Designing a nanobody against a RelE/ParE family toxin

The target is a type II toxin-antitoxin system toxin of the RelE/ParE family, from an Anaerolineae bacterium. Its site combines a loop, neighboring strands and a short helical stretch.

Target sequence: MAGYKVVLSKRASKGLARLSPAARRTAEQVIETYLTTTPLTPIPGKTKRLRGKLAYLMQYDLSYGDRLWYWVDQAEHKVYIEYIGPHP

Starting nanobody: QVQLQESGGGLVQAGGSLRLSCAASGNISSIKTIGWYRQAPGKEREFVAGIIGTNTVYADSVKGRFTISRDNAKNTVYLQMNSLKPEDTAVYYCAADREFGTYDYWGQGTQVTVSS

The two are predicted to dock like this:
């Protein structure tokens, strides 16, 4: 089964690098497993669509204070990550 | 700079249809998203439908009734609104972002009024 290609924005790449080592390992695992394989399948308690200004984006809760914002382009078979870090 | 110009608003009876247009001009290559928001009297502005990359995104309240499309040759985005309800009454704004949630560019708005 073909996986999704995950692409990080400049902002998301900087956010990933700023995470604690433990949080970064968690984020990298989410990227390599969930986002690469089944990014369109909701995970109760972990993923949700954002509202209002950010309605284009899904959120994955990495930890109480950190989150990952992404959207899925099904036609291109890509996942774009736009932000990683604490509540902005 | 990017300019957005809406057109196509008006008065329509419930169950009817209306098509909104948003013509974009200027430095449009920098835009990540373009789409529609609406604001009813006394309510906060809410997302309706938008285009990001090759994807379309819809608010739950309009799925199945509204269709967003783009004509890249004309740099114009359309919102086809079918099965209109009084609850759809609002000022509809075309909006575009370079970064999510920045509200970089907005049109002036076009009134849609749906009578029962």
């Amino acid at each position: 089964m073909a996986g999704y290609k995950v692409v990080l924005s400049k902002r998301a790449s900087k956010g990933l690098a700023r995470l604690s080592p433990a949080a970064r390992r968690t984020a990298e695992q989410v990227i390599e497993t969930y986002l690469t394989t089944t990014p369109l399948t909701p995970i109760p308690g972990k993923t949700k669509r954002l509202r209002g200004k950010l309605a284009y984006l899904m959120q994955y809760d990495l930890s109480y204070g950190d989150r990952l914002w992404y959207w899925v382009d099904q036609a291109e078979h890509k996942v774009y990550i736009e932000y990683i870090g604490p509540h902005p | 700079q990017v300019q957005l110009q809406e057109s196509g608003g008006g008065l329509v009876q419930a169950g009817g249809s209306l098509r909104l247009s948003c013509a974009a001009s200027g430095n449009i290559s920098s835009i990540k998203t373009i789409g529609w928001y609406r604001q009813a009297p006394g309510k906060e502005r809410e997302f309706v439908a938008g285009i990001i990359g090759t994807n379309t995104v819809y608010a739950d309240s309009v799925k199945g009734r509204f269709t967003i499309s783009r004509d890249n040759a004309k740099n114009t985005v359309y919102l086809q609104m079918n099965s209109l309800k009084p609850e759809d009454t609002a000022v509809y704004y075309c909006a575009a972002d370079r970064e999510f949630g920045t509200y970089d560019y907005w049109g002036q708005g076009t009134q849609v009024t749906v009578s029962s």

Numbering is sequential along each chain, rather than by an antibody scheme. At the start, binder Thr33, Phe47, Ile52 and Phe100 gather around target Tyr56, with polar contacts to target Val72, Asp73 and Glu82 nearby. All structures and outcomes here come from computation, and none from experiment. Every swap alters the binder, and each design is compared with the parent, the best design so far.

Design 1. With p.Ile34Phe and p.Ile52Met, predicted binding is much weaker. In the parent, CDR1 Ile34 grazes target Tyr56, while CDR2 Ile52 rests against target Tyr56 and Trp71. No reliable pose emerges, so crowding by phenylalanine and a looser fit by methionine are only possibilities. The parent stays.

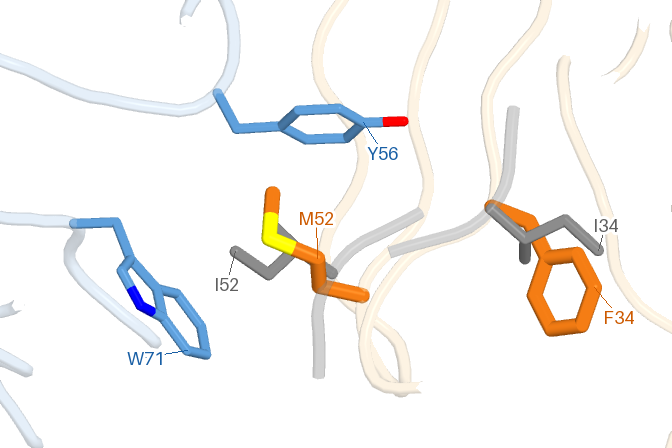
The swaps p.Ile34Phe and p.Ile52Met on the parent's pose near target Tyr56 and Trp71, with old side chains gray, new ones orange and target residues blue. These views use one predicted model apiece and draw its polar contacts as dashes; the discussion ignores those that don't recur across predictions.

Design 2. Combining p.Ile52Arg and p.Phe100Asp greatly weakens predicted binding. The binding position becomes uncertain. CDR3 Phe100 had covered target Tyr56, Leu57 and Glu82, so aspartate would bring its charge to a partly hydrophobic patch beside another carboxylate. Arginine also replaces a nonpolar contact with a charge. Neither is kept.

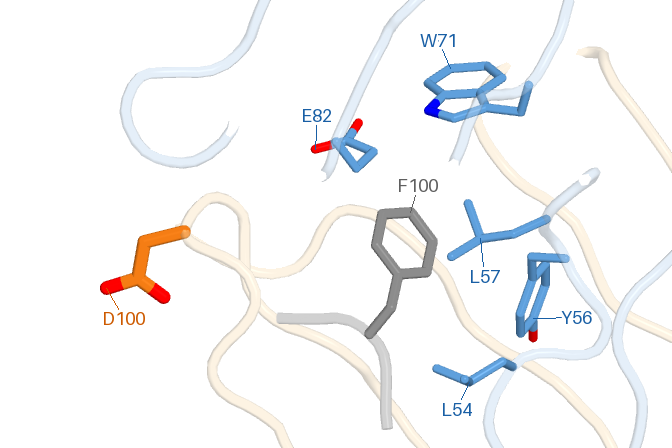
The swap p.Phe100Asp on the parent's pose, with target Tyr56, Leu57 and Glu82.

Design 3. The pair p.Gly53Arg and p.Tyr103Ile gives weaker predicted binding. Gly53 only brushed target Trp71 and Asp73. Arg53 lies against that tryptophan, but neighboring binder Thr54 loses its backbone hydrogen bond to target Asp73, suggesting a disturbed CDR2 turn. In CDR3, Ile103 meets target Lys53 as tyrosine did. Both swaps are dropped.

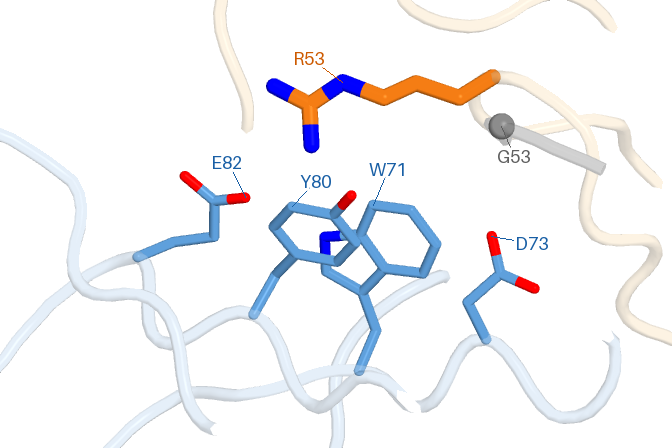
The swap p.Gly53Arg beside target Trp71 and Asp73.

Design 4. After p.Thr33Glu and p.Gly53Ile, predicted binding is far weaker. Glutamate puts a charge where CDR1 Thr33 leaned on target Tyr56, and isoleucine adds a branched side chain to the CDR2 turn. Either could interfere, but there is no dependable pose to inspect. The parent is unchanged.

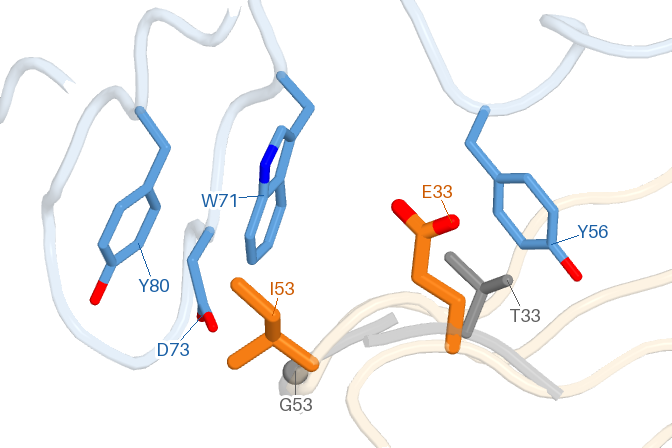
The swaps p.Thr33Glu and p.Gly53Ile on the parent's pose, with target Tyr56, Trp71 and Asp73.

Design 5. The swaps p.Gly50Ser and p.Gly53Ala make predicted binding much weaker. The complex is no longer modelled with confidence. These CDR2 glycines lay just within reach of the target, Gly50 at its Tyr56 and Gly53 at its Trp71 and Asp73. At least one may need glycine's small size or backbone freedom, and both remain.

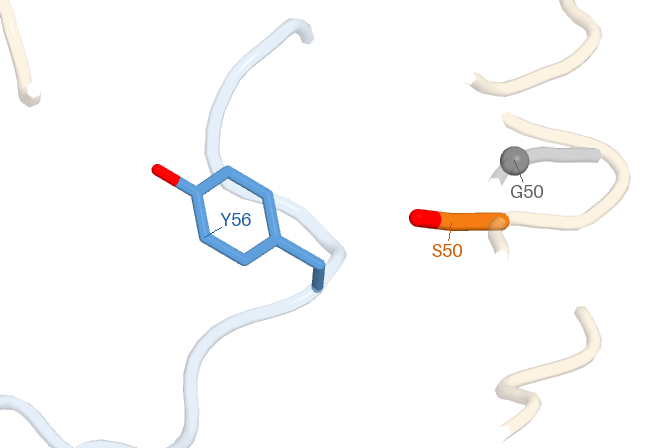
The swap p.Gly50Ser near target Tyr56.

Design 6. Introducing p.Ile51Ser with p.Ile52Tyr leaves predicted binding far weaker. Ile51 had only a glancing contact with target Tyr56, whereas Ile52 fitted against target Tyr56 and Trp71. A third ring may be hard to accommodate there, although the pose is too uncertain to tell. The pair is discarded.

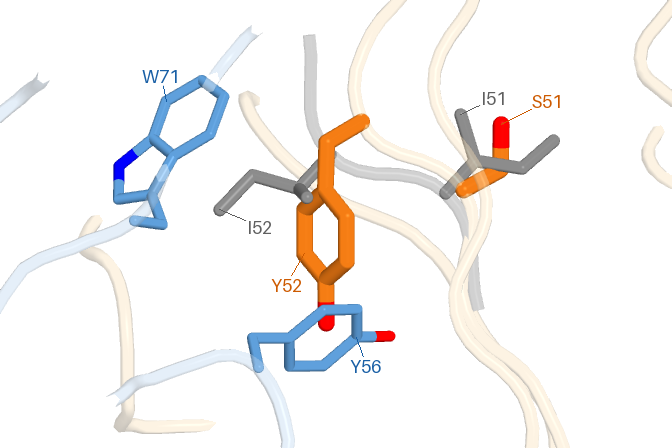
The swaps p.Ile51Ser and p.Ile52Tyr on the parent's pose, with target Tyr56 and Trp71.

Design 7. With p.Ile52Leu and p.Gly101Glu, predicted binding is weaker. Leucine preserves the contacts with target Tyr56 and Trp71. CDR3 position 101 trades light contact with target Lys53 and Leu54 for equally light contact with target Tyr56. These small differences do not explain the result, and the parent stands.

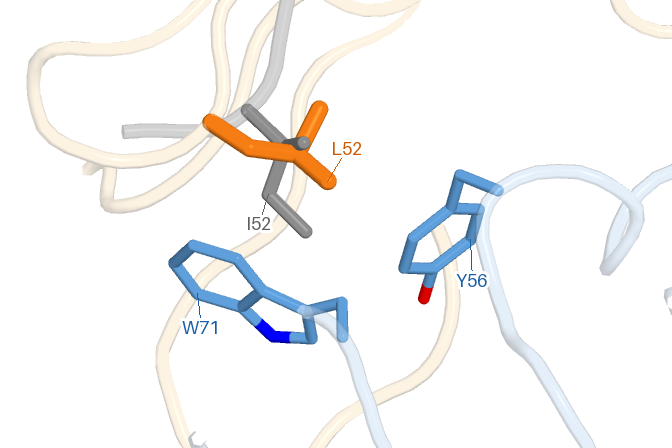
The swap p.Ile52Leu beside target Tyr56 and Trp71.

Design 8. On its own, p.Asn55Val sharply weakens predicted binding. CDR2 Asn55 had a hydrogen bond to the backbone of target Val72, which a valine side chain cannot form. That may matter in this parent, but no trustworthy pose shows what valine does instead. Asn55 stays.

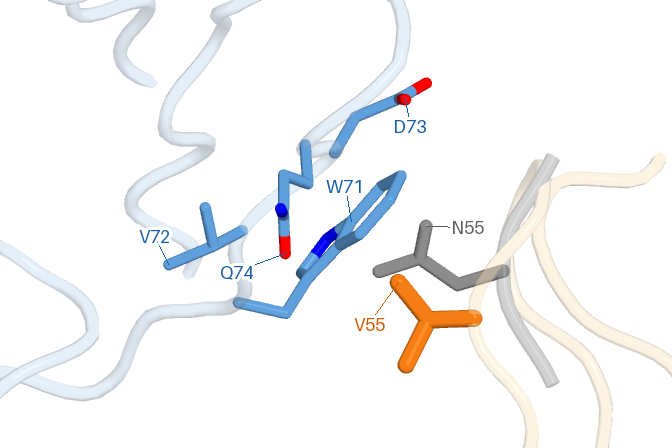
The swap p.Asn55Val near target Trp71, Val72 and Asp73.

Design 9. Pairing p.Asp97Asn with p.Tyr103Phe yields much weaker predicted binding. CDR3 Asp97 had no lasting target contact, and Tyr103 lay against target Lys53. Removing a charge and a hydroxyl leaves the pose unresolved, an effect the old contacts do not account for. Neither swap is retained.

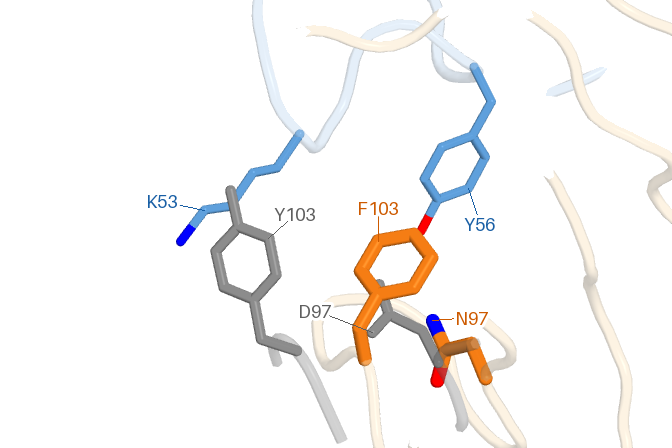
The swaps p.Asp97Asn and p.Tyr103Phe, with target Lys53 and Tyr56.

Design 10. For p.Thr33Glu with p.Tyr103Arg, predicted binding is far weaker. No convincing pose is found. Glutamate again replaces the small threonine beside target Tyr56, while arginine could be repelled by target Lys53. The two effects cannot be separated, and both swaps are rejected.

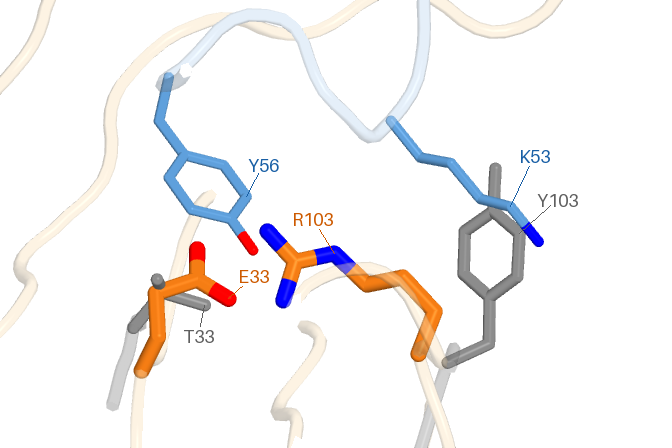
The swaps p.Thr33Glu and p.Tyr103Arg, with target Tyr56 and Lys53.

Design 11. On its own, p.Tyr103Gln strengthens predicted binding. Tyrosine's contact with target Lys53 disappears, and glutamine finds no steady partner in this model. Binder Phe100 also loses contact with target Tyr56. The contacts do not explain the gain, though evidently a ring is dispensable at position 103. This design becomes the parent.

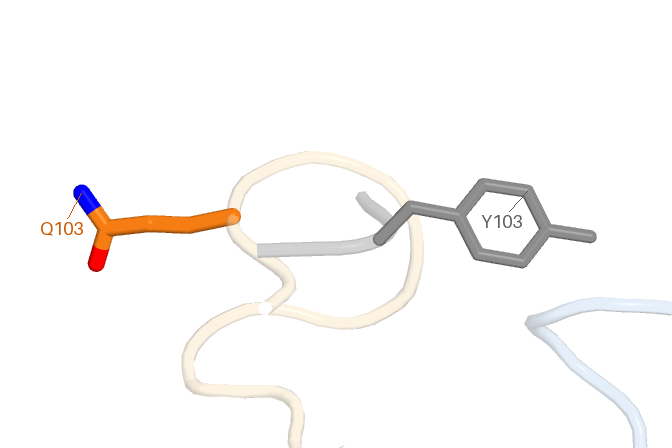
The swap p.Tyr103Gln, with the old binder laid onto the new pose and no target residue close enough to draw.

Design 12. Adding p.Asn55Pro and p.Asp97His makes predicted binding much weaker. Proline removes the hydrogen bond to target Val72 and constrains the CDR2 backbone. Histidine removes a negative charge that, in this parent, just reaches target Lys53. With the pose in doubt, the cause remains open. The parent is kept.

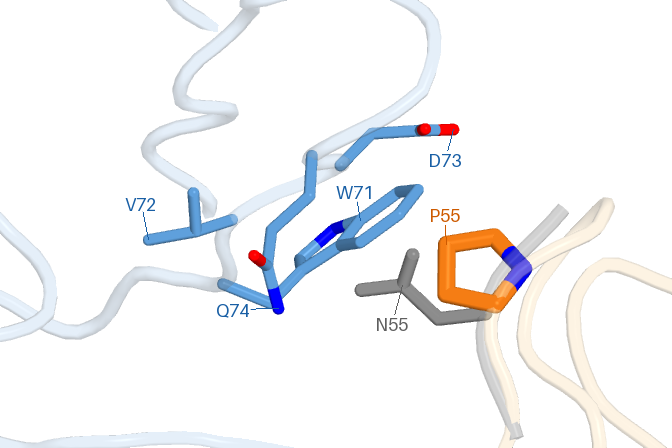
The swap p.Asn55Pro on the parent's pose, near target Trp71, Val72 and Asp73.

Design 13. With p.Asn55Val and p.Phe100Ile, predicted binding is stronger. Position 55 exchanges its hydrogen bond to target Val72 for nonpolar contact with target Trp71. Ile100 keeps phenylalanine's contacts with target Leu57 and Glu82 and also reaches target Tyr56. Binder Phe47 now meets target Gly52, and binder Val57 meets target Ala55 and Tyr56, although binder Asp104 loses a salt bridge to target Lys53. Broader packing plausibly outweighs the lost polar bonds. The contrast with design 8 suggests that valine's effect depends on position 100, position 103 or both. Both swaps carry forward.

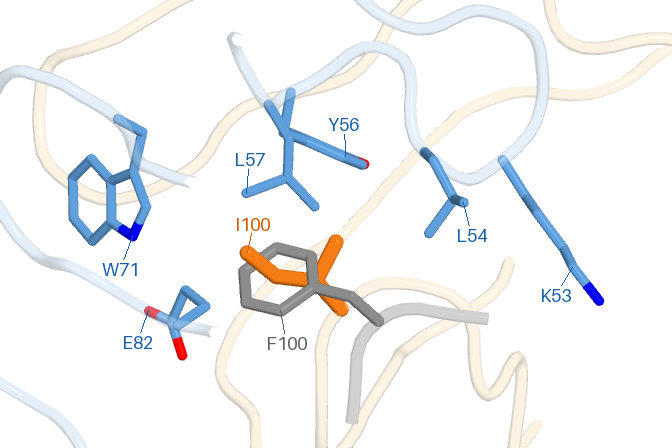
The swap p.Phe100Ile among target Leu54, Tyr56, Leu57 and Glu82.

Design 14. The pair p.Ile51Thr and p.Val55Leu gives stronger predicted binding. Position 51 still only skims target Tyr56, and position 55 still rests on target Trp71. The longer leucine may cover the indole ring better, but the contact partners are unchanged and neither swap can be credited alone. This is the new parent.

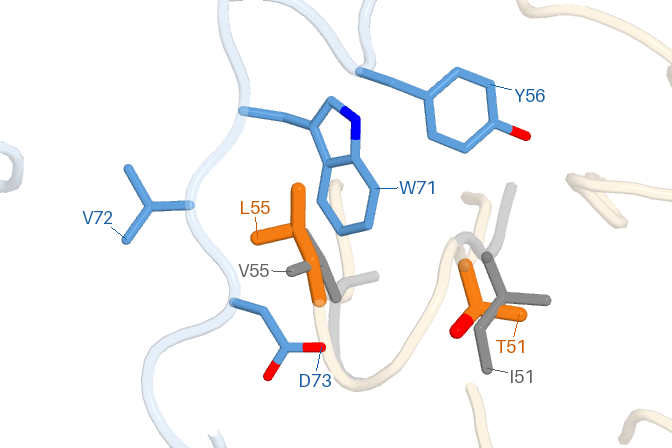
The swaps p.Ile51Thr and p.Val55Leu, with target Tyr56 and Trp71.

Design 15. Making p.Leu55Asn alone leaves predicted binding much weaker. Leucine's packing against target Trp71 is lost, and asparagine merely brushes target Val72 without restoring the original hydrogen bond. In this setting, position 55 appears better served by a hydrophobic side chain. Leu55 stays.

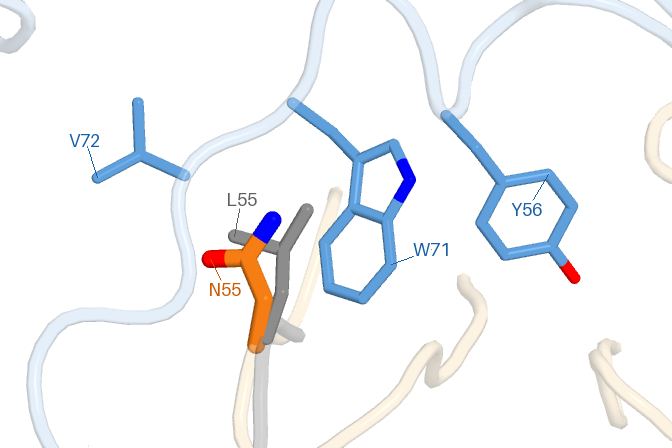
The swap p.Leu55Asn near target Trp71 and Val72.

Design 16. The swap p.Gln103Pro weakens predicted binding. In this parent Gln103 does lie against target Lys53, and proline does too. Across the interface, however, binder Thr54 loses its packing against target Asp73. A stiffer CDR3 might slightly alter how the whole binder sits. Gln103 is retained.

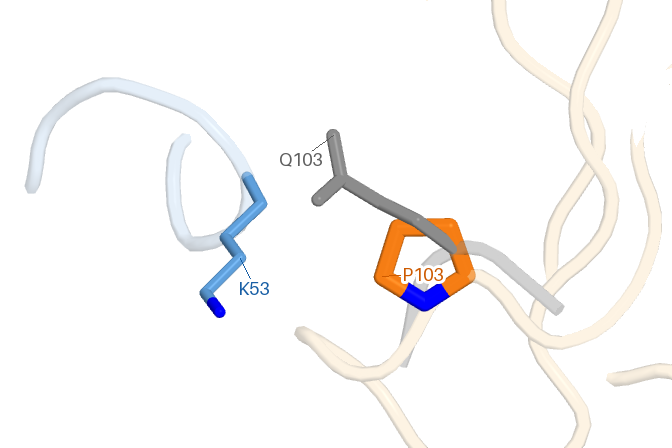
The swap p.Gln103Pro beside target Lys53.

Design 17. Together, p.Thr51Trp and p.Thr54Ser make predicted binding far weaker. Thr54 had backbone and side-chain hydrogen bonds to target Asp73 and nestled against target Asp73 and Ala75. Serine keeps the hydroxyl but lacks the methyl group, while tryptophan adds great bulk at a position that scarcely reached target Tyr56. No reliable pose distinguishes these explanations. Both are dropped.

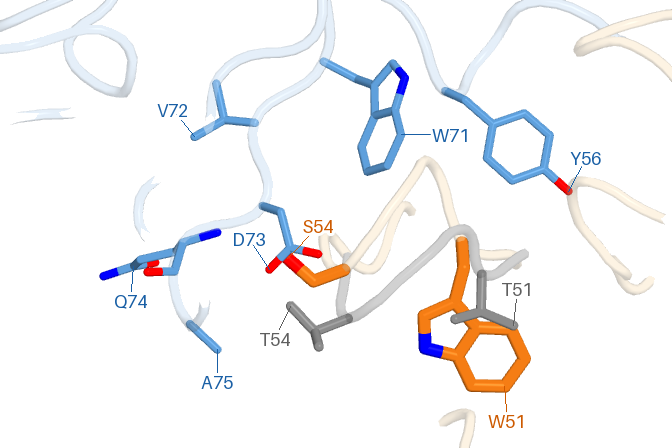
The swaps p.Thr51Trp and p.Thr54Ser on the parent's pose, with target Tyr56, Asp73 and Ala75.

Design 18. With p.Ile52Leu and p.Ile100Tyr, predicted binding is much weaker. Leu52 maintains contact with target Tyr56 and Trp71. Tyr100 forms hydrogen bonds to target Trp71 and Glu82, but gives up isoleucine's packing against target Leu54, Tyr56 and Leu57. The pose shifts, and binder Lys32 loses its salt bridge to target Glu82. The new bonds seem not to repay these losses, so the parent stays.

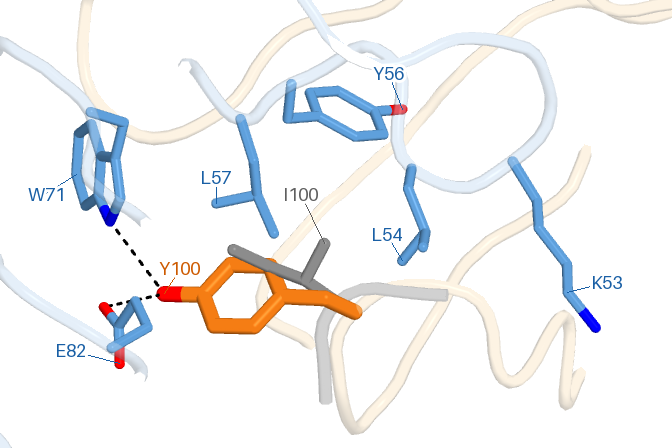
The swap p.Ile100Tyr among target Leu54, Tyr56, Leu57, Trp71 and Glu82.

Design 19. Combining p.Thr54Asn and p.Val57Phe gives far weaker predicted binding. Asn54 makes no stable contact, forfeiting threonine's hydrogen bonds to target Asp73. In CDR2, Phe57 keeps valine's contacts with target Ala55 and Tyr56 and adds target Arg49, but framework Phe47 loses touch with target Tyr56. Lost anchoring and crowding may both contribute. Neither swap is kept.

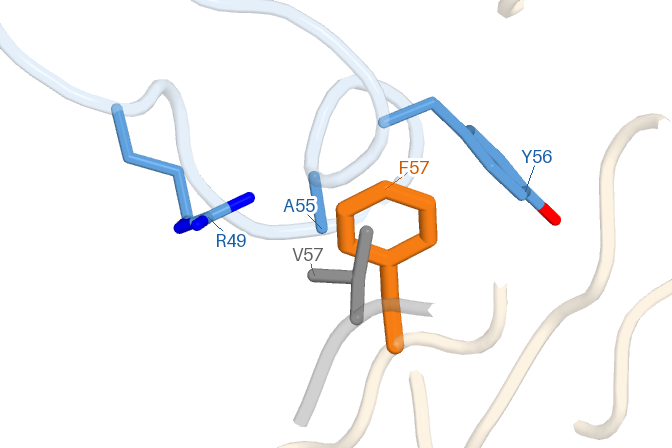
The swap p.Val57Phe beside target Arg49, Ala55 and Tyr56.

The best overall is design 14, which differs from the start by p.Ile51Thr, p.Asn55Leu, p.Phe100Ile and p.Tyr103Gln. Its predicted binding is much stronger than the starting nanobody's, and its interface is modelled with confidence.

Final nanobody: QVQLQESGGGLVQAGGSLRLSCAASGNISSIKTIGWYRQAPGKEREFVAGTIGTLTVYADSVKGRFTISRDNAKNTVYLQMNSLKPEDTAVYYCAADREIGTQDYWGQGTQVTVSS

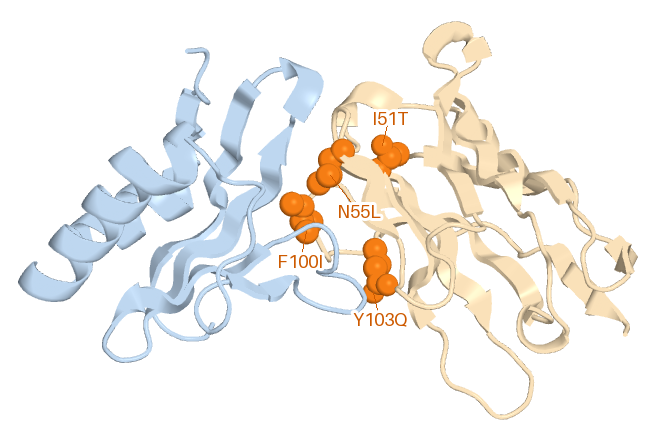
The final complex, with the target pale blue, the binder pale orange and side chains that differ from the start as orange spheres.

For this target, the predictions favor compact, largely nonpolar side chains around its Tyr56 and Trp71. Binder Thr33, Phe47, Ile52, Val57 and Ile100 surround the tyrosine, with Ile100 also covering target Leu54 and Leu57. Binder Ile52 and Leu55 meet the tryptophan. Two polar anchors complete the site: binder Thr54 hydrogen bonds to target Asp73, and binder Lys32 pairs with target Glu82. Beside target Lys53, neutral glutamine is the preferred residue at binder position 103.

The predictions disfavor returning to asparagine at binder position 55 once this packing is established, and proline at 103. They also caution against charges at binder positions 33, 52 and 100, added bulk at 52 or 57, tyrosine at 100, and replacing Gly50, Gly53 or Thr54, although these warnings all rest on paired swaps.